How can a small helical protein hold on to a surface that mixes aromatic and aliphatic side chains with hydroxyl groups and acids? Covering the nonpolar parts is favorable, but polar groups stripped of water need new partners. This is the problem posed by the target, an ATPase from Actinomycetes, to a 63-residue minibinder with three helices. All structures and binding effects described here come from computation rather than measurement.

Target sequence: MRRPPIVWRHLVNLAELITGVTRTVTTQGSHHTVQLEHVYEASPVEIWDAITQPQRLEKWFEPTEGELIEGGRYQLTESGTEGTIQRCDRPRSVNITWEYEGDESAVQVTLQPLEGGTHLTIRHTMEENDHWRTYGPAATGIGWESSLMSLALHLNAASSDILQDLCDFAGSTEGHTYTDDAADAWKTAYVQSGADEDQAQQQAIKTAAFYKGTE

Starting binder: MKTRREEFKELKKKLKELIKKLEEEGGNDPESKKKVKKLKTILDFMKYGGFPFLFNVLQRFLN

This is the structural model for those sequences.
């Protein structure tokens, strides 16, 4: 049968695709790690192909150029991010540099098999700068969360125009509620890692306002 | 018909051109520096992969 699941036909709140996302912040010296975890029902090989093949990435993430093998260079042609693939252990783990406008950070994606699915982890490690001090972890975290929603739509073949659906969601009442809730959840994770609550609160408020376009 | 990606590329180009123009014409004017800082913040957010959430922000600041 080729009928789509009924739940995907009527999904209005795209944040429901990542309801179980786990958010963690850690800090070592001047370096911060933003970590996201989510369980997809797809196999590790299916997810690996979606996150490493340019013809897949352009459908749910960004048009990607370069040599997507260990030691190779890549470029995300829309944002301008580029980097080196430092380690690649198909279909379990990839480590890349994340180079943008002279700033370098590191991203690790791991895929751990589960019964009937995959536990995906994204770890983005960066040096503290003025942007971090102003906006905190939610700036990074919400960006990655939109990618997790996009990947879910892609893996489930649940949208004829993923980017349009995500843009519509982001501007909607439901998207604004999600943005506030996600920013607050990242504040909570940051405080749990030892950050000052008042500072983390101000950072989260500014980030949510920015993503909602109210600043 | 333009796609969302093509619209985003055009908005990003307009953003960079506006920043350059304001830096060249504004000098040390505090109002121009404040506006440049806001526009550069949009660029900084692009590194986090949040394009769908940034699209409305870009349209607001450039239109």
């Amino acid at each position: 049968m080729r009928r789509p699941p009924i739940v995907w036909r009527h999904l209005v709140n795209l944040a429901e695709l990542i309801t179980g996302v786990t958010r963690t912040v850690t800090t070592q010296g001047s370096h911060h790690t933003v970590q996201l975890e989510h369980v997809y029902e797809a196999s590790p090989v299916e997810i690996w192909d979606a996150i490493t093949q340019p013809q897949r990435l352009e459908k749910w993430f960004e048009p990607t150029e370069g040599e997507l093998i260990e030691g190779g260079r890549y470029q995300l042609t829309e944002s301008g991010t580029e980097g080196t693939i430092q380690r690649c252990d198909r279909p379990r783990s990839v480590n890349i540099t994340w180079e943008y406008e002279g700033d370098e950070s590191a991203v690790q994606v791991t895929l751990q098999p589960l019964e009937g699915g995959t536990h995906l982890t994204i770890r983005h490690t960066m040096e503290e700068n003025d942007h971090w001090r102003t906006y905190g972890p939610a700036a990074t975290g919400i960006g990655w969360e939109s990618s997790l929603m996009s990947l879910a739509l892609h893996l489930n073949a649940a949208s004829s125009d993923i980017l349009q659906d995500l843009c519509d969601f982001a501007g909607s009442t439901e998207g604004h509620t999600y943005t506030d809730d996600a920013a607050d959840a990242w504040k909570t994770a940051y405080v749990q890692s030892g950050a000052d609550e008042d500072q983390a609160q101000q950072q989260a408020i500014k980030t949510a306002a920015f993503y909602k376009g109210t600043e | 018909m333009k796609t969302r990606r093509e619209e985003f590329k055009e908005l990003k180009k307009k953003l960079k051109e506006l920043i350059k123009k304001l830096e060249e014409e504004g000098g040390n004017d505090p109002e121009s520096k404040k506006k440049v800082k806001k526009l550069k913040t949009i660029l900084d957010f692009m590194k986090y992969g949040g394009f769908p959430f940034l699209f409305n922000v870009l349209q607001r600041f450039l239109n």

Each variant is compared with the parent sequence, the best design up to that point.

## Positions 4 and 48

What does R4A+Y48D do in the binder's first helix and the loop after its second?

Prediction: The pair is predicted to strengthen binding greatly and becomes the parent sequence. Binder Asp48 keeps the tyrosine's hydrogen bond to target His131 and adds one to Thr140, suggesting that a compact acceptor suits this spot. Binder Ala4 still touches target Leu163 and Gln164, but gives up the arginine's hydrogen bond to Gln164 and salt bridge with Asp168. Neither mutation can be credited separately.

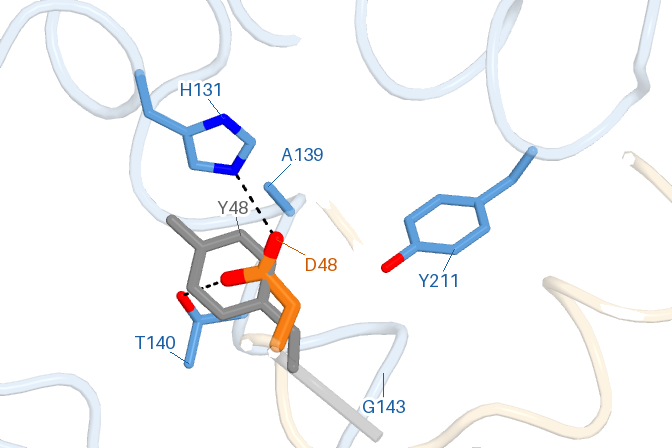
Y48D near target His131, Ala139 and Thr140, with the old side chain gray, the new one orange and target residues blue. Dashes in these pictures mark polar contacts in a single prediction; the discussion ignores those that don't recur across predictions.

## Positions 42 and 60

How does I42V+R60N, in the second and third helices, fare?

Prediction: This variant is predicted to weaken binding and is dropped. Binder Val42 meets target Phe210 as isoleucine does. Binder Arg60 hydrogen-bonds to the backbone of target Gly171 and rests on Gly213, whereas asparagine only grazes Lys212 and Gly213. Lost reach may be the cause, though the smaller valine could contribute.

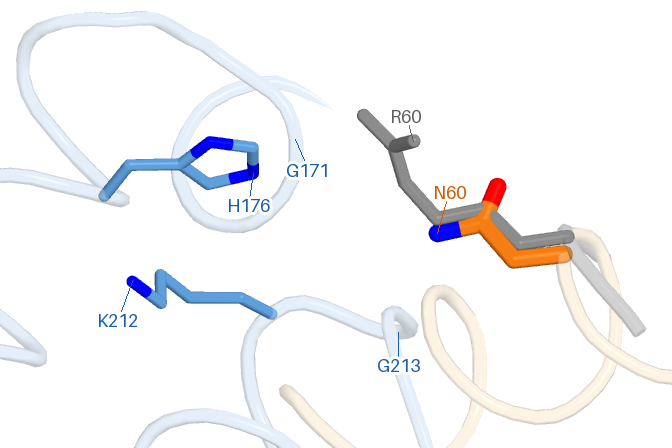
R60N beside target Gly171, Lys212 and Gly213.

## Positions 48 and 49

What follows from D48Q+G49Y in the loop?

Prediction: Binding is predicted to weaken sharply, and the parent sequence stays. The variant cannot be placed on the target with confidence, so its contacts are unknown. The hydrogen bonds of binder Asp48 are at stake, as is the one from the Gly49 backbone to target Ser147. Crowding of the loop is only a guess.

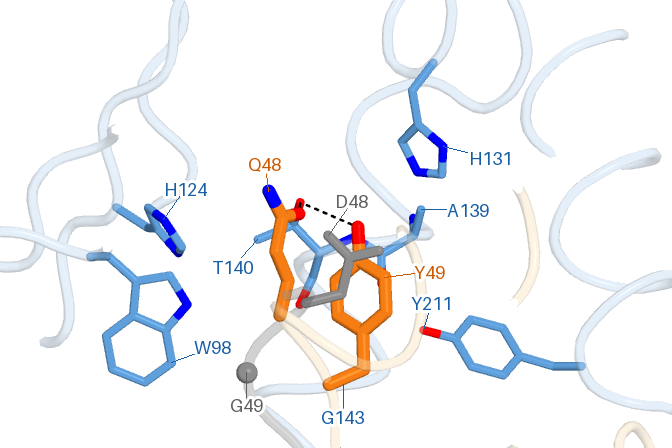
D48Q+G49Y with target Trp98, His131 and Thr140.

## Position 45

What is the effect of F45W in the second helix?

Prediction: Tryptophan is predicted to weaken binding substantially and is not kept. Binder Phe45 lies among target His131, Tyr135, Ala139, Phe210 and Tyr211. The larger ring retains these neighbors and adds Thr207, but binder Thr41 leaves target Phe210 and binder Gly49 loses its hydrogen bond. The extra bulk probably shifts the surrounding interface.

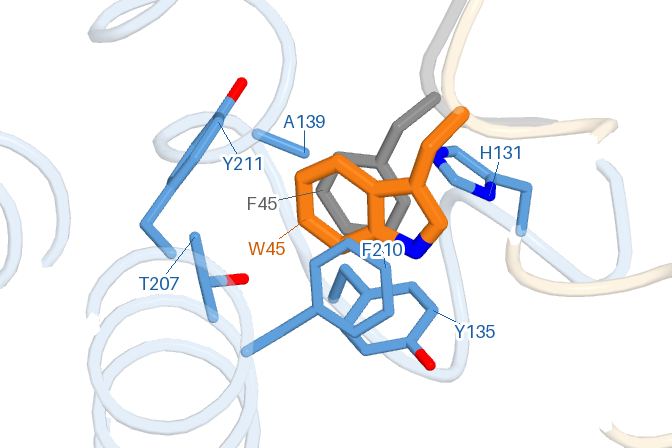
F45W among target His131, Tyr135, Phe210 and Tyr211.

## Positions 5 and 48

How does R5A+D48Q compare with the parent sequence?

Prediction: A large weakening of binding is predicted, so both mutations are discarded. In the first helix, binder Arg5 forms a salt bridge with target Glu78 and hydrogen bonds to the backbone of Glu58 and Phe61, which alanine cannot do. Binder Gln48 touches target Thr140 but lacks the aspartate's hydrogen bonds. Either loss could account for the result.

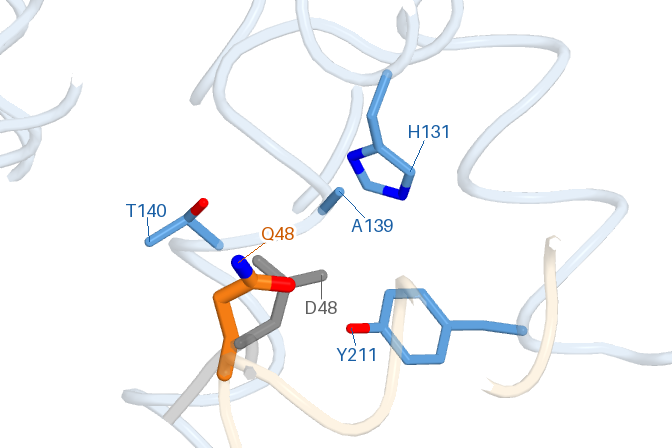
D48Q near target His131, Ala139 and Thr140.

## Positions 12 and 43

What happens with K12F+L43I, in the first and second helices?

Prediction: The combination is predicted to weaken binding and is set aside. Binder Lys12 donates a hydrogen bond to the backbone of target Glu78, while phenylalanine merely lies against Glu78 and Ser79. Binder Ile43 touches target Tyr100, but the backbone hydrogen bond that Leu43 makes to it disappears. Nonpolar contact seems a poor replacement at one or both positions.

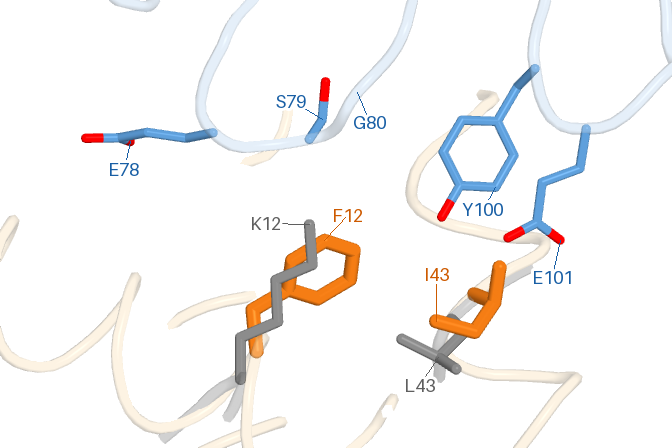
K12F+L43I beside target Glu78, Ser79 and Tyr100.

## Positions 5 and 56

What does R5D+N56V do in the first and third helices?

Prediction: It is predicted to weaken binding severely, leaving the parent sequence in place. Binder Asp5 puts a negative charge near target Glu78, likely turning attraction into repulsion. Binder Val56 touches target Cys167 and Ala170 but forfeits the asparagine's hydrogen bond to the Tyr211 backbone. Both variants lacking binder Arg5 fare poorly, although each has a second mutation.

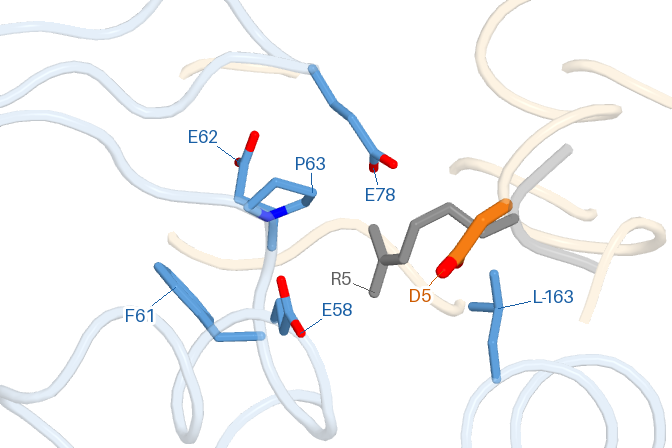
R5D near target Phe61, Pro63 and Glu78.

## Position 53

How does the third helix respond to F53I?

Prediction: This mutation is predicted to weaken binding greatly and is not retained. Binder Phe53 occupies a largely nonpolar pocket formed by target Ile142, Ser146, Phe169, Ala170, Tyr178 and Tyr211. Isoleucine reaches only Ser146 and Tyr211. It is also hydrophobic, so the pocket appears to need the ring's size and shape.

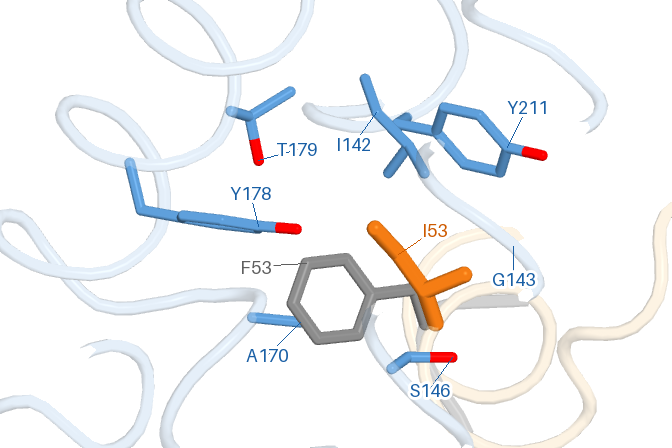
F53I among target Ile142, Ser146, Tyr178 and Tyr211.

## Position 51

What comes of F51H in the loop?

Prediction: Histidine is predicted to strengthen binding and enters the parent sequence. Binder Phe51 touches target Phe61, Glu62 and Leu163, while His51 lies against Glu62, Glu78 and Ser79. A polar ring that can donate hydrogen bonds plausibly suits these acidic surroundings. The gain comes even though binder Gly49 loses its bond to target Ser147.

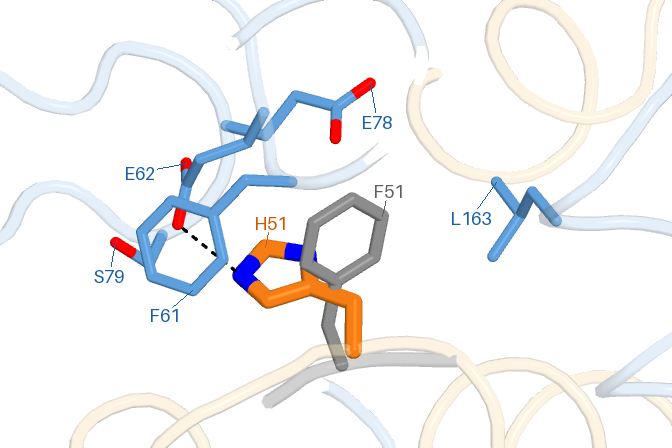
F51H near target Glu62, Glu78 and Ser79.

## Positions 47 and 52

What is the result of K47R+P52F, in the second and third helices?

Prediction: Together they are predicted to strengthen binding, and both are carried forward. Binder Arg47 repeats the lysine's contacts, including a salt bridge with target Asp103. Binder Phe52 keeps the proline's neighbors, target Ser146, Leu163 and Leu166, and extends to Trp60, Phe61, Ser147 and Ser150. Binder Gly49 regains its hydrogen bond, and Asp48 adds a backbone-to-backbone one with target Trp144. Better filling at position 52 is a likely explanation, but the mutations are not tested apart.

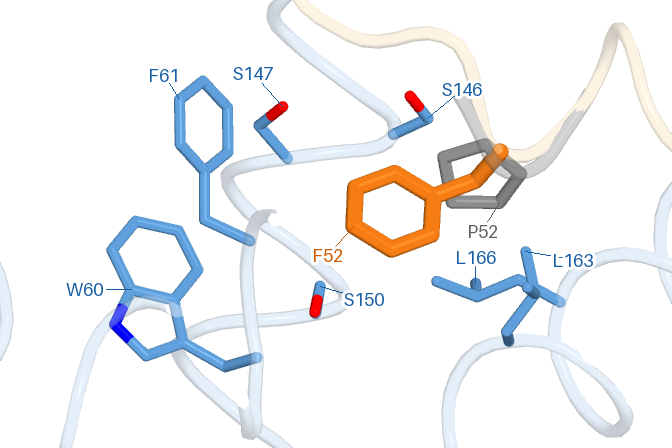
P52F among target Trp60, Phe61, Ser150 and Leu166.

## Position 43

What does L43M do in the second helix?

Prediction: Binding is predicted to stay about the same, and leucine remains. Binder Met43 preserves the hydrogen bond to target Tyr100. That bond uses the binder's backbone, which may explain why a flexible side chain of similar size serves equally well.

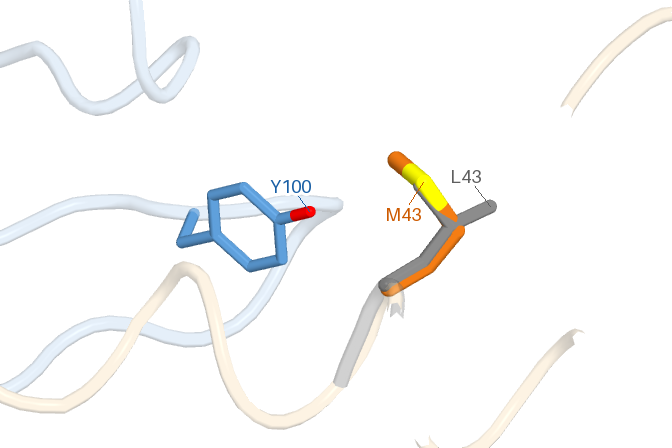
L43M beside target Tyr100.

## Position 52

How does F52H fare at the start of the third helix?

Prediction: Little change in binding is predicted, so the parent sequence keeps phenylalanine. Binder His52 covers much the same surface and hydrogen-bonds to target Ser146, Ser150 and the Trp60 backbone, while binder Asp48 loses its bond to target Trp144. This mixed pocket seems to accept either ring, with new hydrogen bonds perhaps offsetting the cost of burying a polar group.

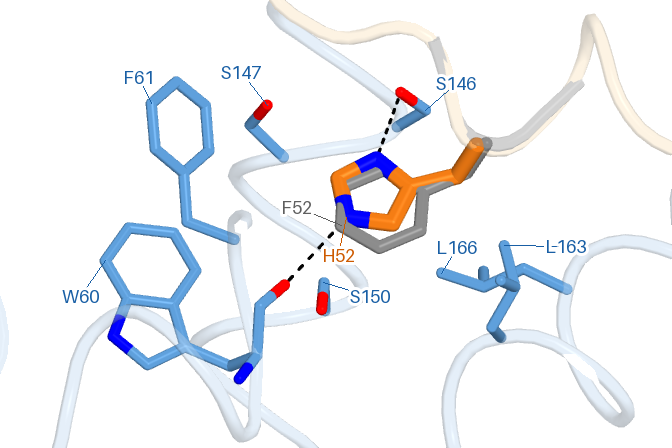
F52H near target Trp60, Ser146 and Ser150.

## Positions 42 and 53

What follows from combining I42V+F53I?

Prediction: The variant is predicted to weaken binding markedly and is dropped. Binder Val42 still meets target Phe210, but binder Ile53 loses the ring's contacts with target Met149, Leu166, Phe169, Ala170 and Tyr178. F53I alone has a similarly large effect in an earlier parent sequence, so it is probably the main cause.

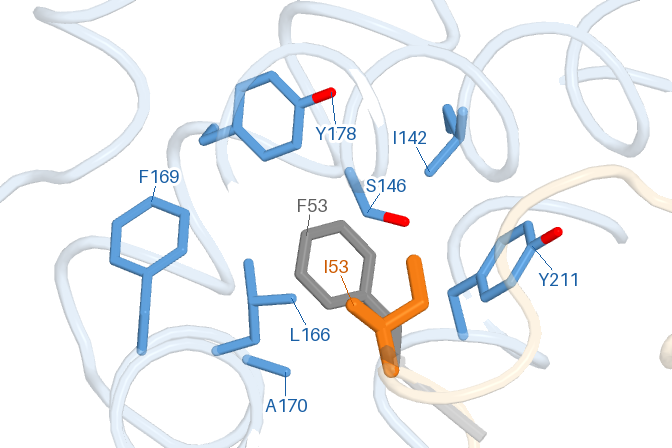
F53I with target Leu166, Phe169, Tyr178 and Tyr211.

## Positions 43 and 44

How does the second helix respond to L43F+D44V?

Prediction: These mutations are predicted to weaken binding by a wide margin, and neither is kept. Binder Phe43 contacts target Tyr100 without the backbone hydrogen bond, as Ile43 does. Binder Val44 rests on target His131, which aspartate only brushes, and binder Met46 leaves target Ser79 and Tyr100. The helix may be seated differently, though either mutation could be responsible.

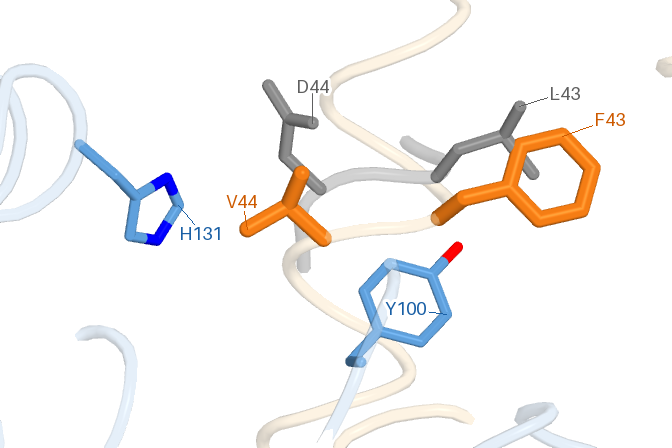
L43F+D44V beside target Tyr100 and His131.

## Position 46

What is the effect of M46Y in the same helix?

Prediction: Tyrosine is predicted to leave binding essentially unchanged, so methionine stays. Both binder side chains lie against target Ser79 and Tyr100. The position appears to have room for a ring but offers it no new partner.

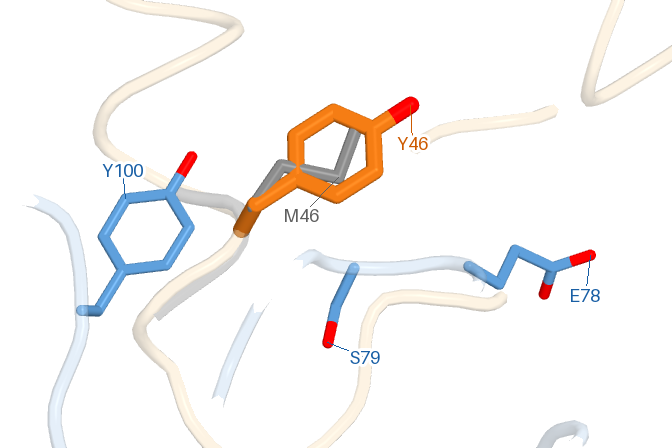
M46Y near target Glu78, Ser79 and Tyr100.

## Position 49

What happens with G49E in the loop?

Prediction: Glutamate is predicted to weaken binding drastically, and glycine is retained. Binder Glu49 presses against target Phe61 and Trp98 and brings its charge close to Glu62. The loop's backbone hydrogen bonds to target Ser147 and Trp144 disappear. Repulsion may contribute, but the poor result for the variant containing Tyr49 suggests that bulk also matters.

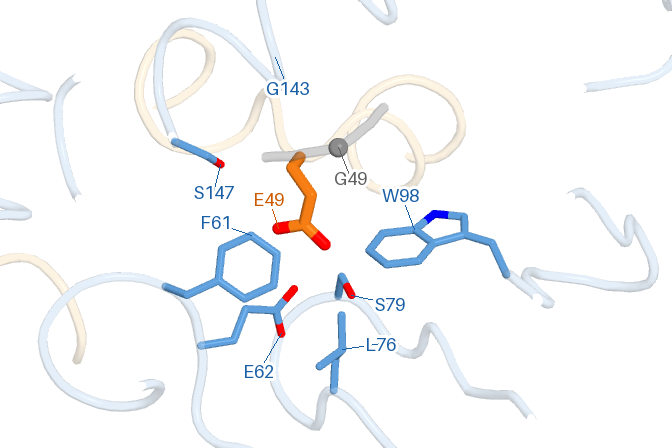
G49E among target Phe61, Glu62, Trp98 and Ser147.

## Position 55

What does F55M do in the third helix?

Prediction: The swap is predicted to have little effect on binding and is not adopted. Binder Met55 touches target Leu163 and Cys167 just as phenylalanine does, so this patch seems to need nonpolar cover without requiring a ring.

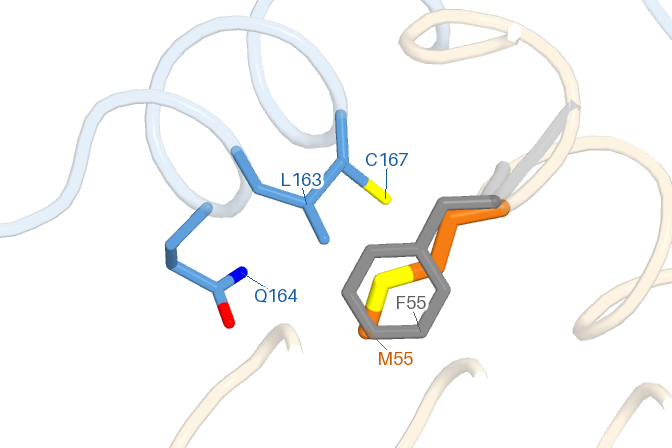
F55M beside target Leu163 and Cys167.

## What the predictions favor

The best design carries R4A+K47R+Y48D+F51H+P52F. It is predicted to bind much more strongly than the starting binder, and its interface is modelled with confidence.

Final binder: MKTAREEFKELKKKLKELIKKLEEEGGNDPESKKKVKKLKTILDFMRDGGHFFLFNVLQRFLN

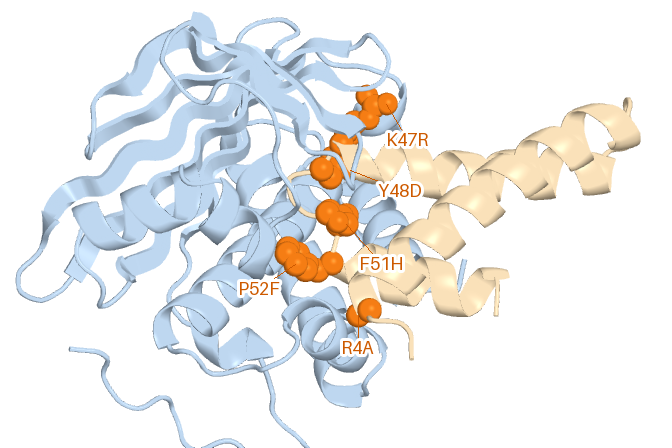
The whole final complex, with the target pale blue, the binder pale orange and side chains that differ from the start as orange spheres.

The predictions favor closely fitted rings at the core. Binder Phe45 sits against target Tyr135, Phe210 and Tyr211, and binder Phe53 fills the pocket by target Phe169 and Tyr178. Binder position 52 takes phenylalanine or histidine, while positions 43, 46 and 55 each tolerate another sizable, mostly nonpolar side chain.

In the binder's loop, they favor glycine at 49 and histidine at 51, facing target Glu62 and Glu78. Variants with combined mutations also support a short acceptor, aspartate, at binder position 48 for target His131 and Thr140, and positive side chains at binder positions 5 and 12 near target Glu78. Binder position 47 stays positive throughout, paired with target Asp103.

The changes to avoid, on these predictions, are enlarging binder Phe45, shrinking Phe53, adding bulk at Gly49, placing acids beside target Glu62 or Glu78, and losing the binder's backbone hydrogen bond to target Tyr100.